Side-chain swaps in a nanobody against a bacterial PIG-L family deacetylase

The starting design is a 125-residue nanobody (VHH) modelled against the helices and neighbouring strand of a bacterial PIG-L family deacetylase. All structures and outcomes here come from computation, with no assay behind them.

Target sequence: MSLTKIALKIAAPAPKIEDFERFLFIGPHPDDIEIGAGATAAKLAAAGKQVSFLICLDGRYGMENAPAGMTSEQLIGVRKEEAIASALALGVERVTFLDFCDGGFYEVGALRDAMAKAVGESGAQVIFAPDPDCASECHTDHLNVGRIAKELAFFAPFDDIMARRGAKSAPVEAIALYMTARPNRFVKTAGYLERQLAALFDCHQSQFPRGCAAGKSIELYLKLRAADFGLRTLSRSAEGFRVLGRTQMHCLPEAGL

Starting nanobody: QVQLVESGGGVVQTGDSLMLSCTVSGHISNALAMGWFRQTPRKQREFVAAIFRYRDLTIYGNSVKGRFTVSRDNAKNMVYLRMNSLKPEDTAVYFCAVMLAGTFGARSSDAETYWGQGTQVTVSS

The predicted pose of the binder on its target:
Amino acid sequence: MSLTKIALKIAAPAPKIEDFERFLFIGPHPDDIEIGAGATAAKLAAAGKQVSFLICLDGRYGMENAPAGMTSEQLIGVRKEEAIASALALGVERVTFLDFCDGGFYEVGALRDAMAKAVGESGAQVIFAPDPDCASECHTDHLNVGRIAKELAFFAPFDDIMARRGAKSAPVEAIALYMTARPNRFVKTAGYLERQLAALFDCHQSQFPRGCAAGKSIELYLKLRAADFGLRTLSRSAEGFRVLGRTQMHCLPEAGL
Amino acid sequence: QVQLVESGGGVVQTGDSLMLSCTVSGHISNALAMGWFRQTPRKQREFVAAIFRYRDLTIYGNSVKGRFTVSRDNAKNMVYLRMNSLKPEDTAVYFCAVMLAGTFGARSSDAETYWGQGTQVTVSS
């Protein structure tokens, strides 16, 4: 680690997620927030924080485990109901859907403008989004949503820039990137992992019907990640994020290491 | 115009059971969810239970899970809350809610969630 990076960690550390009051969790598709940050969302909601979900794409092509005979159009409505049920199970009562077509069938500028409006309406201090710099991530919707969320985290406090996107400004202080290979902040989630798993598997049954292989694989993965991050934080379980505060979002290469 | 009327509230003792009913009038066949919230003095409104249109999926708040059951009768346009093993902590005004789209919210902003006027449940020790 360079001397510059060590000095930066001391002088301008990444903010602590739990020090804030208003949170917007941004998911590409229904279930993505729960997978990446569900235990943290439940913990923040239980602490009386303002927690909102934004779900950008409709997930209509998630047909692999969907009930026989269900069309992609019918799945849109089903996945909205599942997402609302899952959010409620986590203690989250605000869920917004942008209704863009799953799979990248949209103009990226239109998605950006819709996301900007939702960020402005949320008044969020912290945005959660998938890490667009995860080298293994190949899904265009995850990459697009993550990239736009990073841009918006920086621009959200700028009244004039947000107004050009048709949006109010929002007092964003940090972005927390989930599904990252490079976490720099952890939230202890003891007592909330079970709520995360229940929300995911009791509610999102069109994607994870009881006993399906995909559900078993994701459950094992989430338990393993939670235990690994728990060891790093001397707790039974934790979730990890890549957090950028305002100082770290622009013209500071060592913040990206 | 959607209207919700709760009934079945009252005073009961610790350990008792009680069933709340909510009659829903208006055009609600497209409701995504029907459910119950409760309000205690000096606390924000708390989610209790909901039943969803697809597969009658039921979701419960942590404090009531295992003790309360939500159900509905579509032919009668009714939603029910059976409350078992009542505790003094369950004392609250219970509100019926119907969601057509969007969010369930403790900060009823509205256009998409309809609320009843509430019914009092008091659990004596």
């Amino acid at each position: 680690m360079s001397l510059t990076k060590i000095a930066l960690k001391i002088a301008a550390p990444a903010p602590k997620i739990e020090d804030f009051e208003r949170f917007l969790f941004i998911g590409p598709h229904p279930d993505d927030i729960e997978i990446g940050a569900g235990a943290t969302a439940a913990k923040l909601a239980a602490a009386g924080k303002q927690v909102s979900f934004l779900i950008c794409l409709d997930g209509r092509y998630g047909m692999e485990n969907a009930p026989a005979g269900m069309t992609s159009e019918q799945l849109i409505g089903v996945r909205k109901e599942e997402a609302i049920a899952s959010a409620l199970a986590l203690g989250v009562e605000r869920v917004t859907f942008l209704d863009f077509c799953d799979g990248g069938f949209y103009e990226v500028g239109a998605l950006r403008d819709a996301m900007a409006k939702a960020v402005g309406e949320s008044g969020a201090q912290v945005i959660f989004a998938p890490d667009p710099d995860c080298a293994s991530e190949c899904h265009t919707d995850h990459l697009n949503v993550g990239r736009i969320a990073k841009e918006l985290a920086f621009f959200a406090p700028f009244d004039d820039i947000m107004a050009r996107r048709g949006a109010k400004s929002a007092p964003v202080e940090a972005i927390a990137l989930y599904m990252t290979a490079r976490p720099n902040r952890f939230v202890k989630t003891a007592g909330y992992l079970e709520r995360q798993l229940a929300a995911l598997f009791d509610c999102h049954q069109s994607q994870f019907p009881r006993g399906c292989a995909a559900g078993k694989s994701i459950e094992l993965y989430l338990k393993l990640r939670a235990a690994d991050f728990g060891l790093r934080t001397l707790s039974r379980s934790a979730e990890g994020f890549r957090v950028l505060g305002r100082t770290q979002m622009h013209c500071l290469p060592e913040a990206g290491l | 115009q959607v209207q919700l009327v709760e009934s079945g509230g009252g005073v009961v003792q610790t350990g008792d059971s009680l069933m709340l009913s909510c009659t829903v009038s208006g055009h609600i066949s497209n409701a995504l969810a029907m459910g119950w919230f409760r309000q205690t003095p000096r606390k924000q409104r708390e989610f209790v239970a909901a039943i969803f249109r697809y597969r009658d999926l039921t979701i419960y708040g942590n404090s009531v899970k295992g003790r309360f059951t939500v159900s509905r009768d579509n032919a009668k346009n009714m939603v029910y809350l059976r409350m078992n093993s009542l505790k003094p902590e369950d004392t609250a005004v219970y509100f019926c809610a119907v969601m057509l789209a969007g969010t369930f919210g403790a900060r009823s902003s509205d256009a998409e969630t309809y609320w009843g006027q509430g019914t009092q449940v008091t659990v004596s020790s």

Numbering runs sequentially along each chain, not by an antibody scheme. The binder's CDR2 lies across a target helix, with F52 against target E81, I84, A85 and L88, and R53 forming a salt bridge to target E81. Binder R55, L57 and I59 reach the target patch around C203 and Q205. In CDR3, T103 rests on target R94, and R107 brings a like charge close to it.

1. Would L57Y in CDR2 and G105N in CDR3 strengthen the binder's grip? Result: No, the predicted grip is far weaker, and the starting design stays. Binder L57 lies against target C203, and G105 grazes target E93. The variant cannot be placed reliably, so crowding by the larger side chains is only a guess.

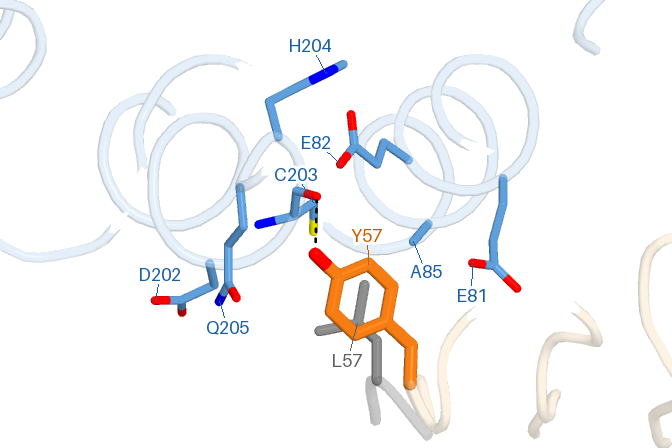
L57Y, with the old side chain gray, the new one orange, and target residues including E82, D202 and C203 blue. Throughout, dashed lines are the polar contacts of just the one model drawn; the discussion ignores those that don't recur across predictions.

2. With R55H and I59L in CDR2, does the binder hold on as well as before? Result: No, it is predicted to hold far less well. Binder H55 rests on target V78, giving up arginine's hydrogen bond to target Q205. Binder I59 spans target A85, L88, A89 and C203, whereas leucine keeps only A85 in a shifted pose. Shorter reach at 55 and altered branching at 59 may both matter.

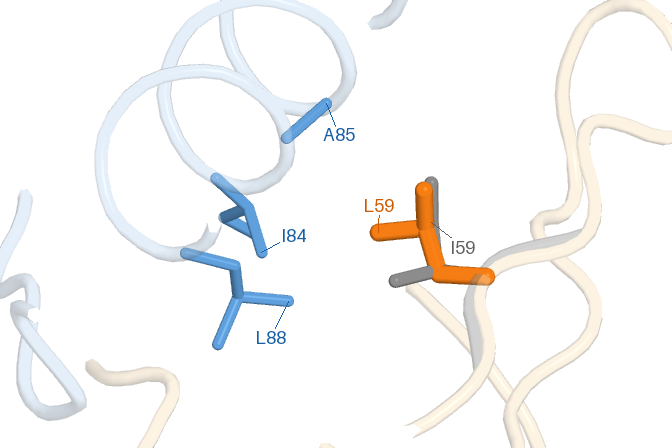
I59L near target I84, A85 and L88, with the old binder laid onto the new pose.

3. Are Y54W in CDR2 and R107N in CDR3 tolerated without loss of affinity? Result: No, predicted affinity falls. The binder's ring at 54 moves from target M70 and V78 to G77 and E81, while N107 removes the like charge beside target R94. The pose shifts, and binder F52 leaves target A85 and L88. That loss may outweigh new CDR3 hydrogen bonds to target K80 and F97.

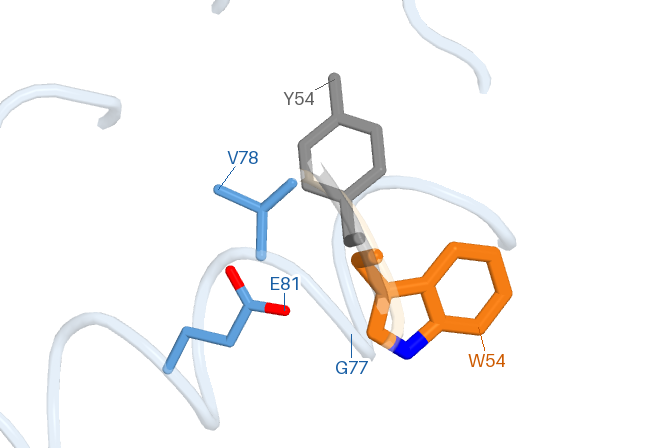
Y54W near target G77, V78 and E81, with the old binder laid onto the new pose.

4. Which binds more tightly, the variant with R55S and T103S or the best design so far? Result: The best design so far, by a wide predicted margin. Binder S55 hydrogen bonds to target E81 instead of Q205, and binder R53 loses its salt bridge. Lacking threonine's methyl group, S103 leaves target R94 and only brushes V95. Either trimmed side chain could be responsible.

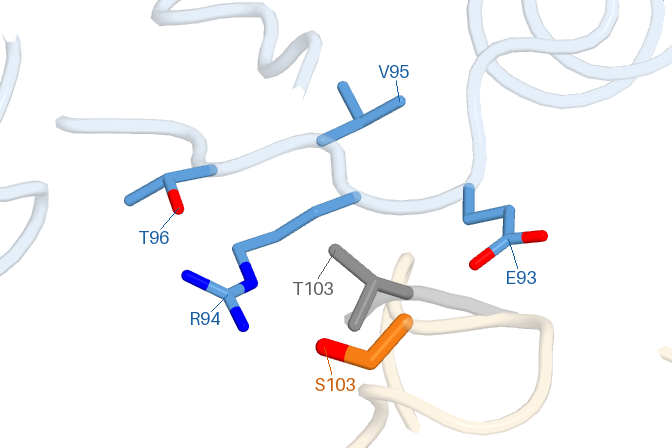
T103S beside target E93, R94, V95 and T96.

5. Would L32K in CDR1 and F104L in CDR3 strengthen the grip? Result: No, predicted binding stays roughly where it is, and the starting design is kept. Binder L32 sits against target E81, and F104 against target L88, while their replacements make only glancing contact. Neither original contact seems essential here, and the lysine forms no salt bridge with the nearby glutamate.

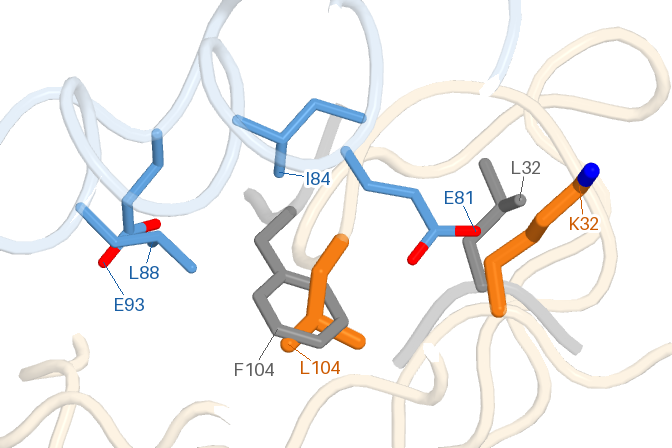
F104L and L32K with target E81, I84, L88 and E93.

6. With R53K in CDR2 and G102S in CDR3, does the binder hold on as well as before? Result: No, its modelled hold is weaker. Binder K53 keeps the positive charge but loses the salt bridge to target E81, perhaps for want of arginine's reach. Binder S102 gains a backbone hydrogen bond with target F97, but the pose shifts and binder F52 comes off target A85 and L88.

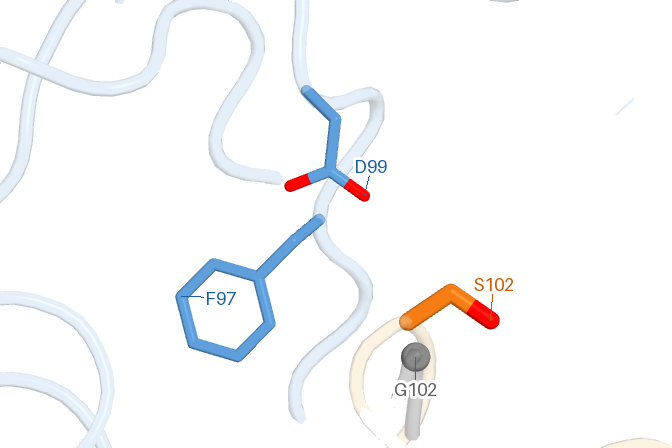
G102S near target F97 and D99, with the old binder laid onto the new pose.

7. Are L57V and T103I tolerated without loss of affinity? Result: No, predicted affinity drops sharply. Valine shortens the binder side chain that meets target C203, and isoleucine replaces a small polar group beside target R94 with hydrocarbon. No dependable pose emerges, so contacts cannot explain the drop.

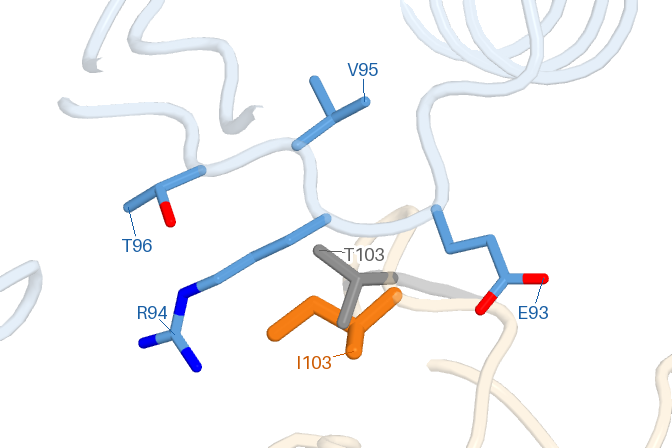
T103I beside target E93, R94, V95 and T96.

8. Which binds more tightly, the variant with F52L and G105D or the best design so far? Result: The variant is predicted to, and both swaps carry forward. Where glycine only skims target E93, binder D105 forms a salt bridge with target R94. The smaller L52 keeps target E81 and I84 but gives up A85 and L88. The pose shifts, and binder R53 loses its salt bridge. The new charge pair plausibly outweighs these losses, though it is not tested alone.

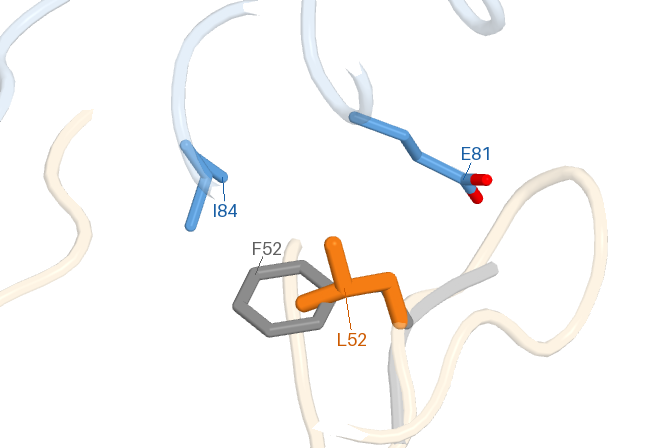
F52L near target E81 and I84, with the old binder laid onto the new pose.

9. Would Y54R in CDR2 and M99I in CDR3 strengthen the grip? Result: Yes, predicted binding strengthens, and both swaps are kept. Binder R54 retains the backbone hydrogen bond to target E81 and adds a salt bridge to it. Binder M99 has no steady partner by this stage, whereas I99 settles against target I84. The pose shifts, returning framework F47 to target L88. Charge pairing and hydrophobic packing may both contribute.

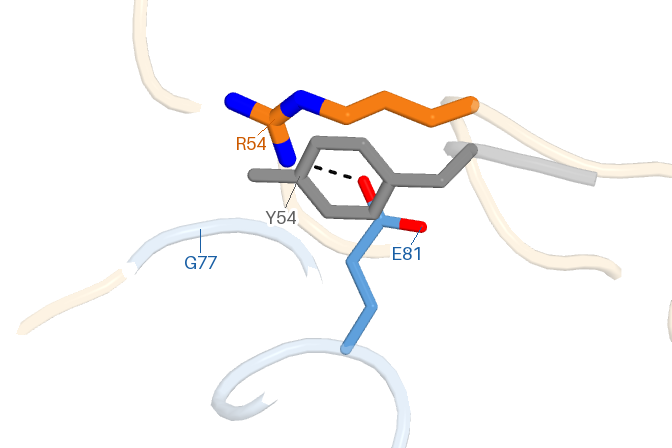
Y54R near target G77 and E81, with the old binder laid onto the new pose.

10. With R55K and R107Q, does the binder hold on as well as before? Result: No, it is predicted to hold less well. In the best design so far, R55 lies along target E82 and forms a salt bridge with it; lysine keeps only the bridge. Binder position 107 makes little contact either way. Hydrogen bonds from binder R54 to target E81 and binder T103 to target T96 also disappear, so the cost may be spread across the interface.

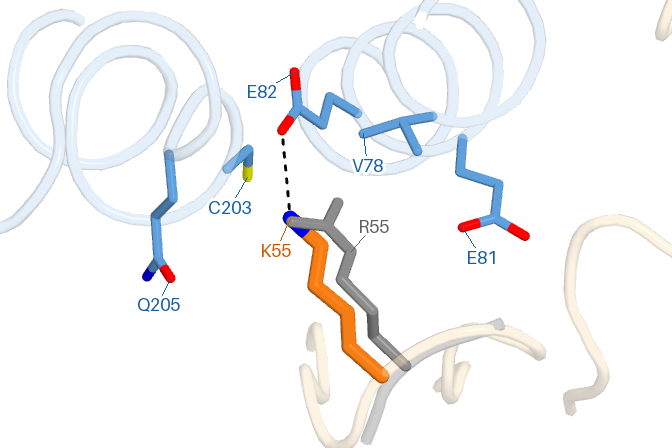
R55K among target V78, E81, E82, C203 and Q205.

11. Are R55S and L57V tolerated without loss of affinity? Result: No, computed affinity is far lower. Binder S55 loses the salt bridge to target E82, and V57 withdraws from target C203, merely grazing D202. Both side chains appear too short for these partners.

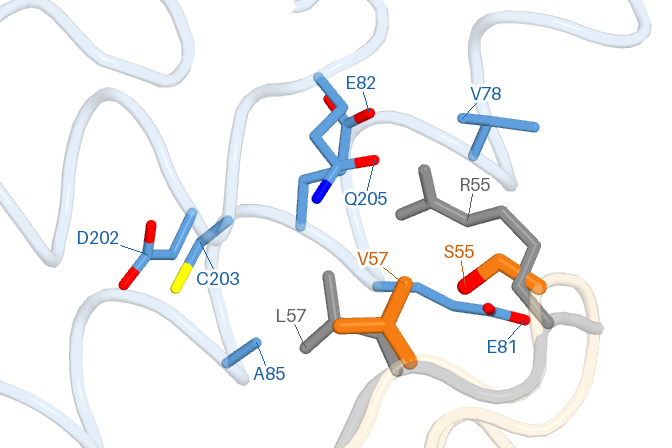
R55S and L57V with target residues including E81, E82, D202 and C203.

12. Which binds more tightly, the variant with I59V and G102E or the best design so far? Result: The best design so far is predicted to bind much more tightly. Binder V59 still meets target A85 and A89. Binder E102 loses glycine's backbone hydrogen bond with target F97, and T103 loses its bond to target T96. Glutamate may fit poorly along this strand, though the smaller valine could also contribute.

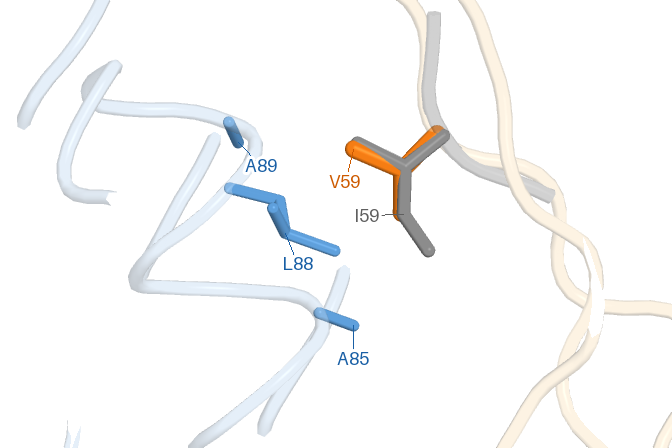
I59V beside target A85, L88 and A89.

13. Would L52F and R54H strengthen the grip? Result: Yes, the modelled grip is stronger, and both swaps carry forward. The restored binder F52 adds target I84 to its contacts with E81 and A85. Binder H54 gives up the salt bridge to target E81 but keeps the backbone hydrogen bond. Binder F47 gains target E93 and R55 regains target Q205, while hydrogen bonds to target T96 and F97 go. Broader packing may more than repay the lost polar contacts.

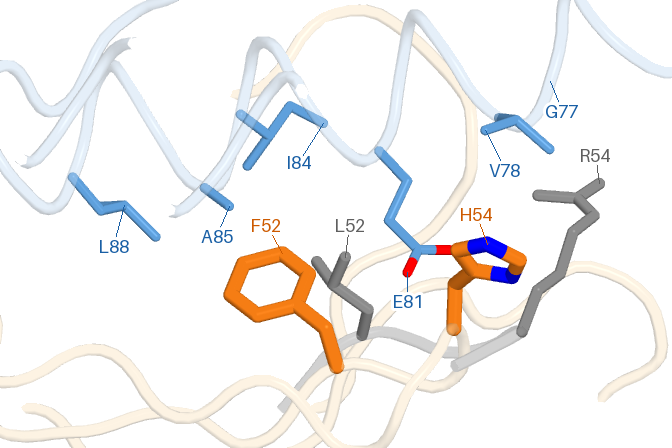
L52F and R54H with target residues including E81, I84 and A85.

14. With H54R and R55S, does the binder hold on as well as before? Result: No, its predicted hold is far weaker, and neither swap is kept. Binder R54 adds packing on target G77, V78 and E81, but S55 trades target Q205 for hydrogen bonds to E81. Binder F47 also loses target L88 and E93. Serine is the likelier cause, since R54 appears in an earlier gain and every R55S variant fares much worse.

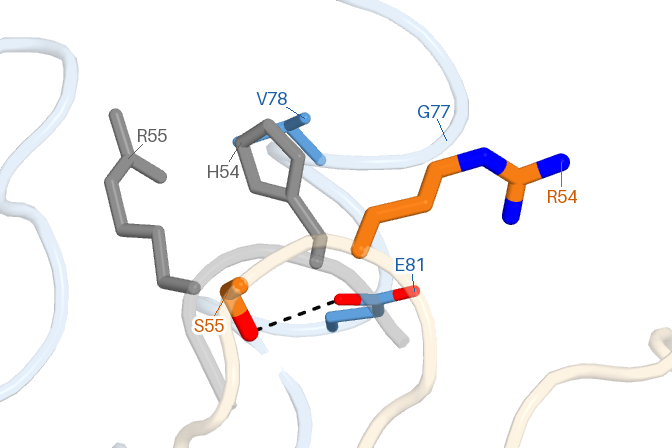
H54R and R55S near target G77, V78 and E81, with the old binder laid onto the new pose.

The best design overall is variant 13, which differs from the start by Y54H, M99I and G105D. It is predicted to bind far better than the start, with a confidently modelled interface.

Final nanobody: QVQLVESGGGVVQTGDSLMLSCTVSGHISNALAMGWFRQTPRKQREFVAAIFRHRDLTIYGNSVKGRFTVSRDNAKNMVYLRMNSLKPEDTAVYFCAVILAGTFDARSSDAETYWGQGTQVTVSS

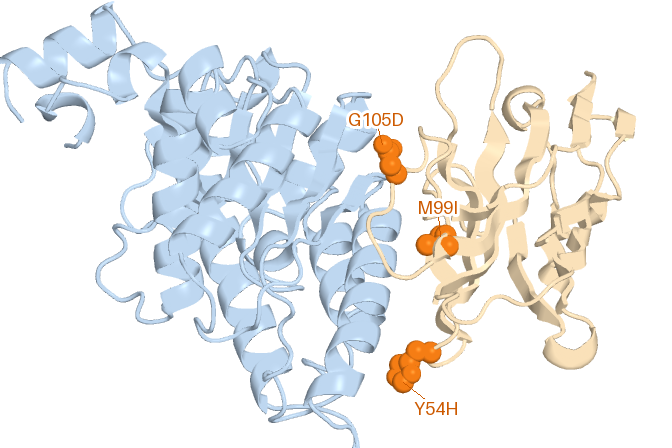
The final complex, with the target pale blue, the binder pale orange, and the Y54H, M99I and G105D side chains as orange spheres.

What does this target want from a binder? The swaps come in pairs, so preferences at single positions are inferences. The predictions favor hydrophobic cover over target I84, A85, L88 and A89, supplied by binder F47, F52, I59, I99 and F104. Along the target strand, they favor an acidic binder residue at 105 facing target R94, with binder F104 and A106 making backbone hydrogen bonds to target V95 and E93. In CDR2, they favor a long arginine at 55 reaching target Q205 or E82, and leucine at 57 against target C203. Binder position 54 accepts several side chains while its backbone bonds to target E81.

The predictions argue against shortening binder R55, resizing L57, or replacing I59, G102 or T103, since every variant that does so loses ground. Even conservative swaps, such as arginine to lysine or isoleucine to leucine, deserve caution on this surface.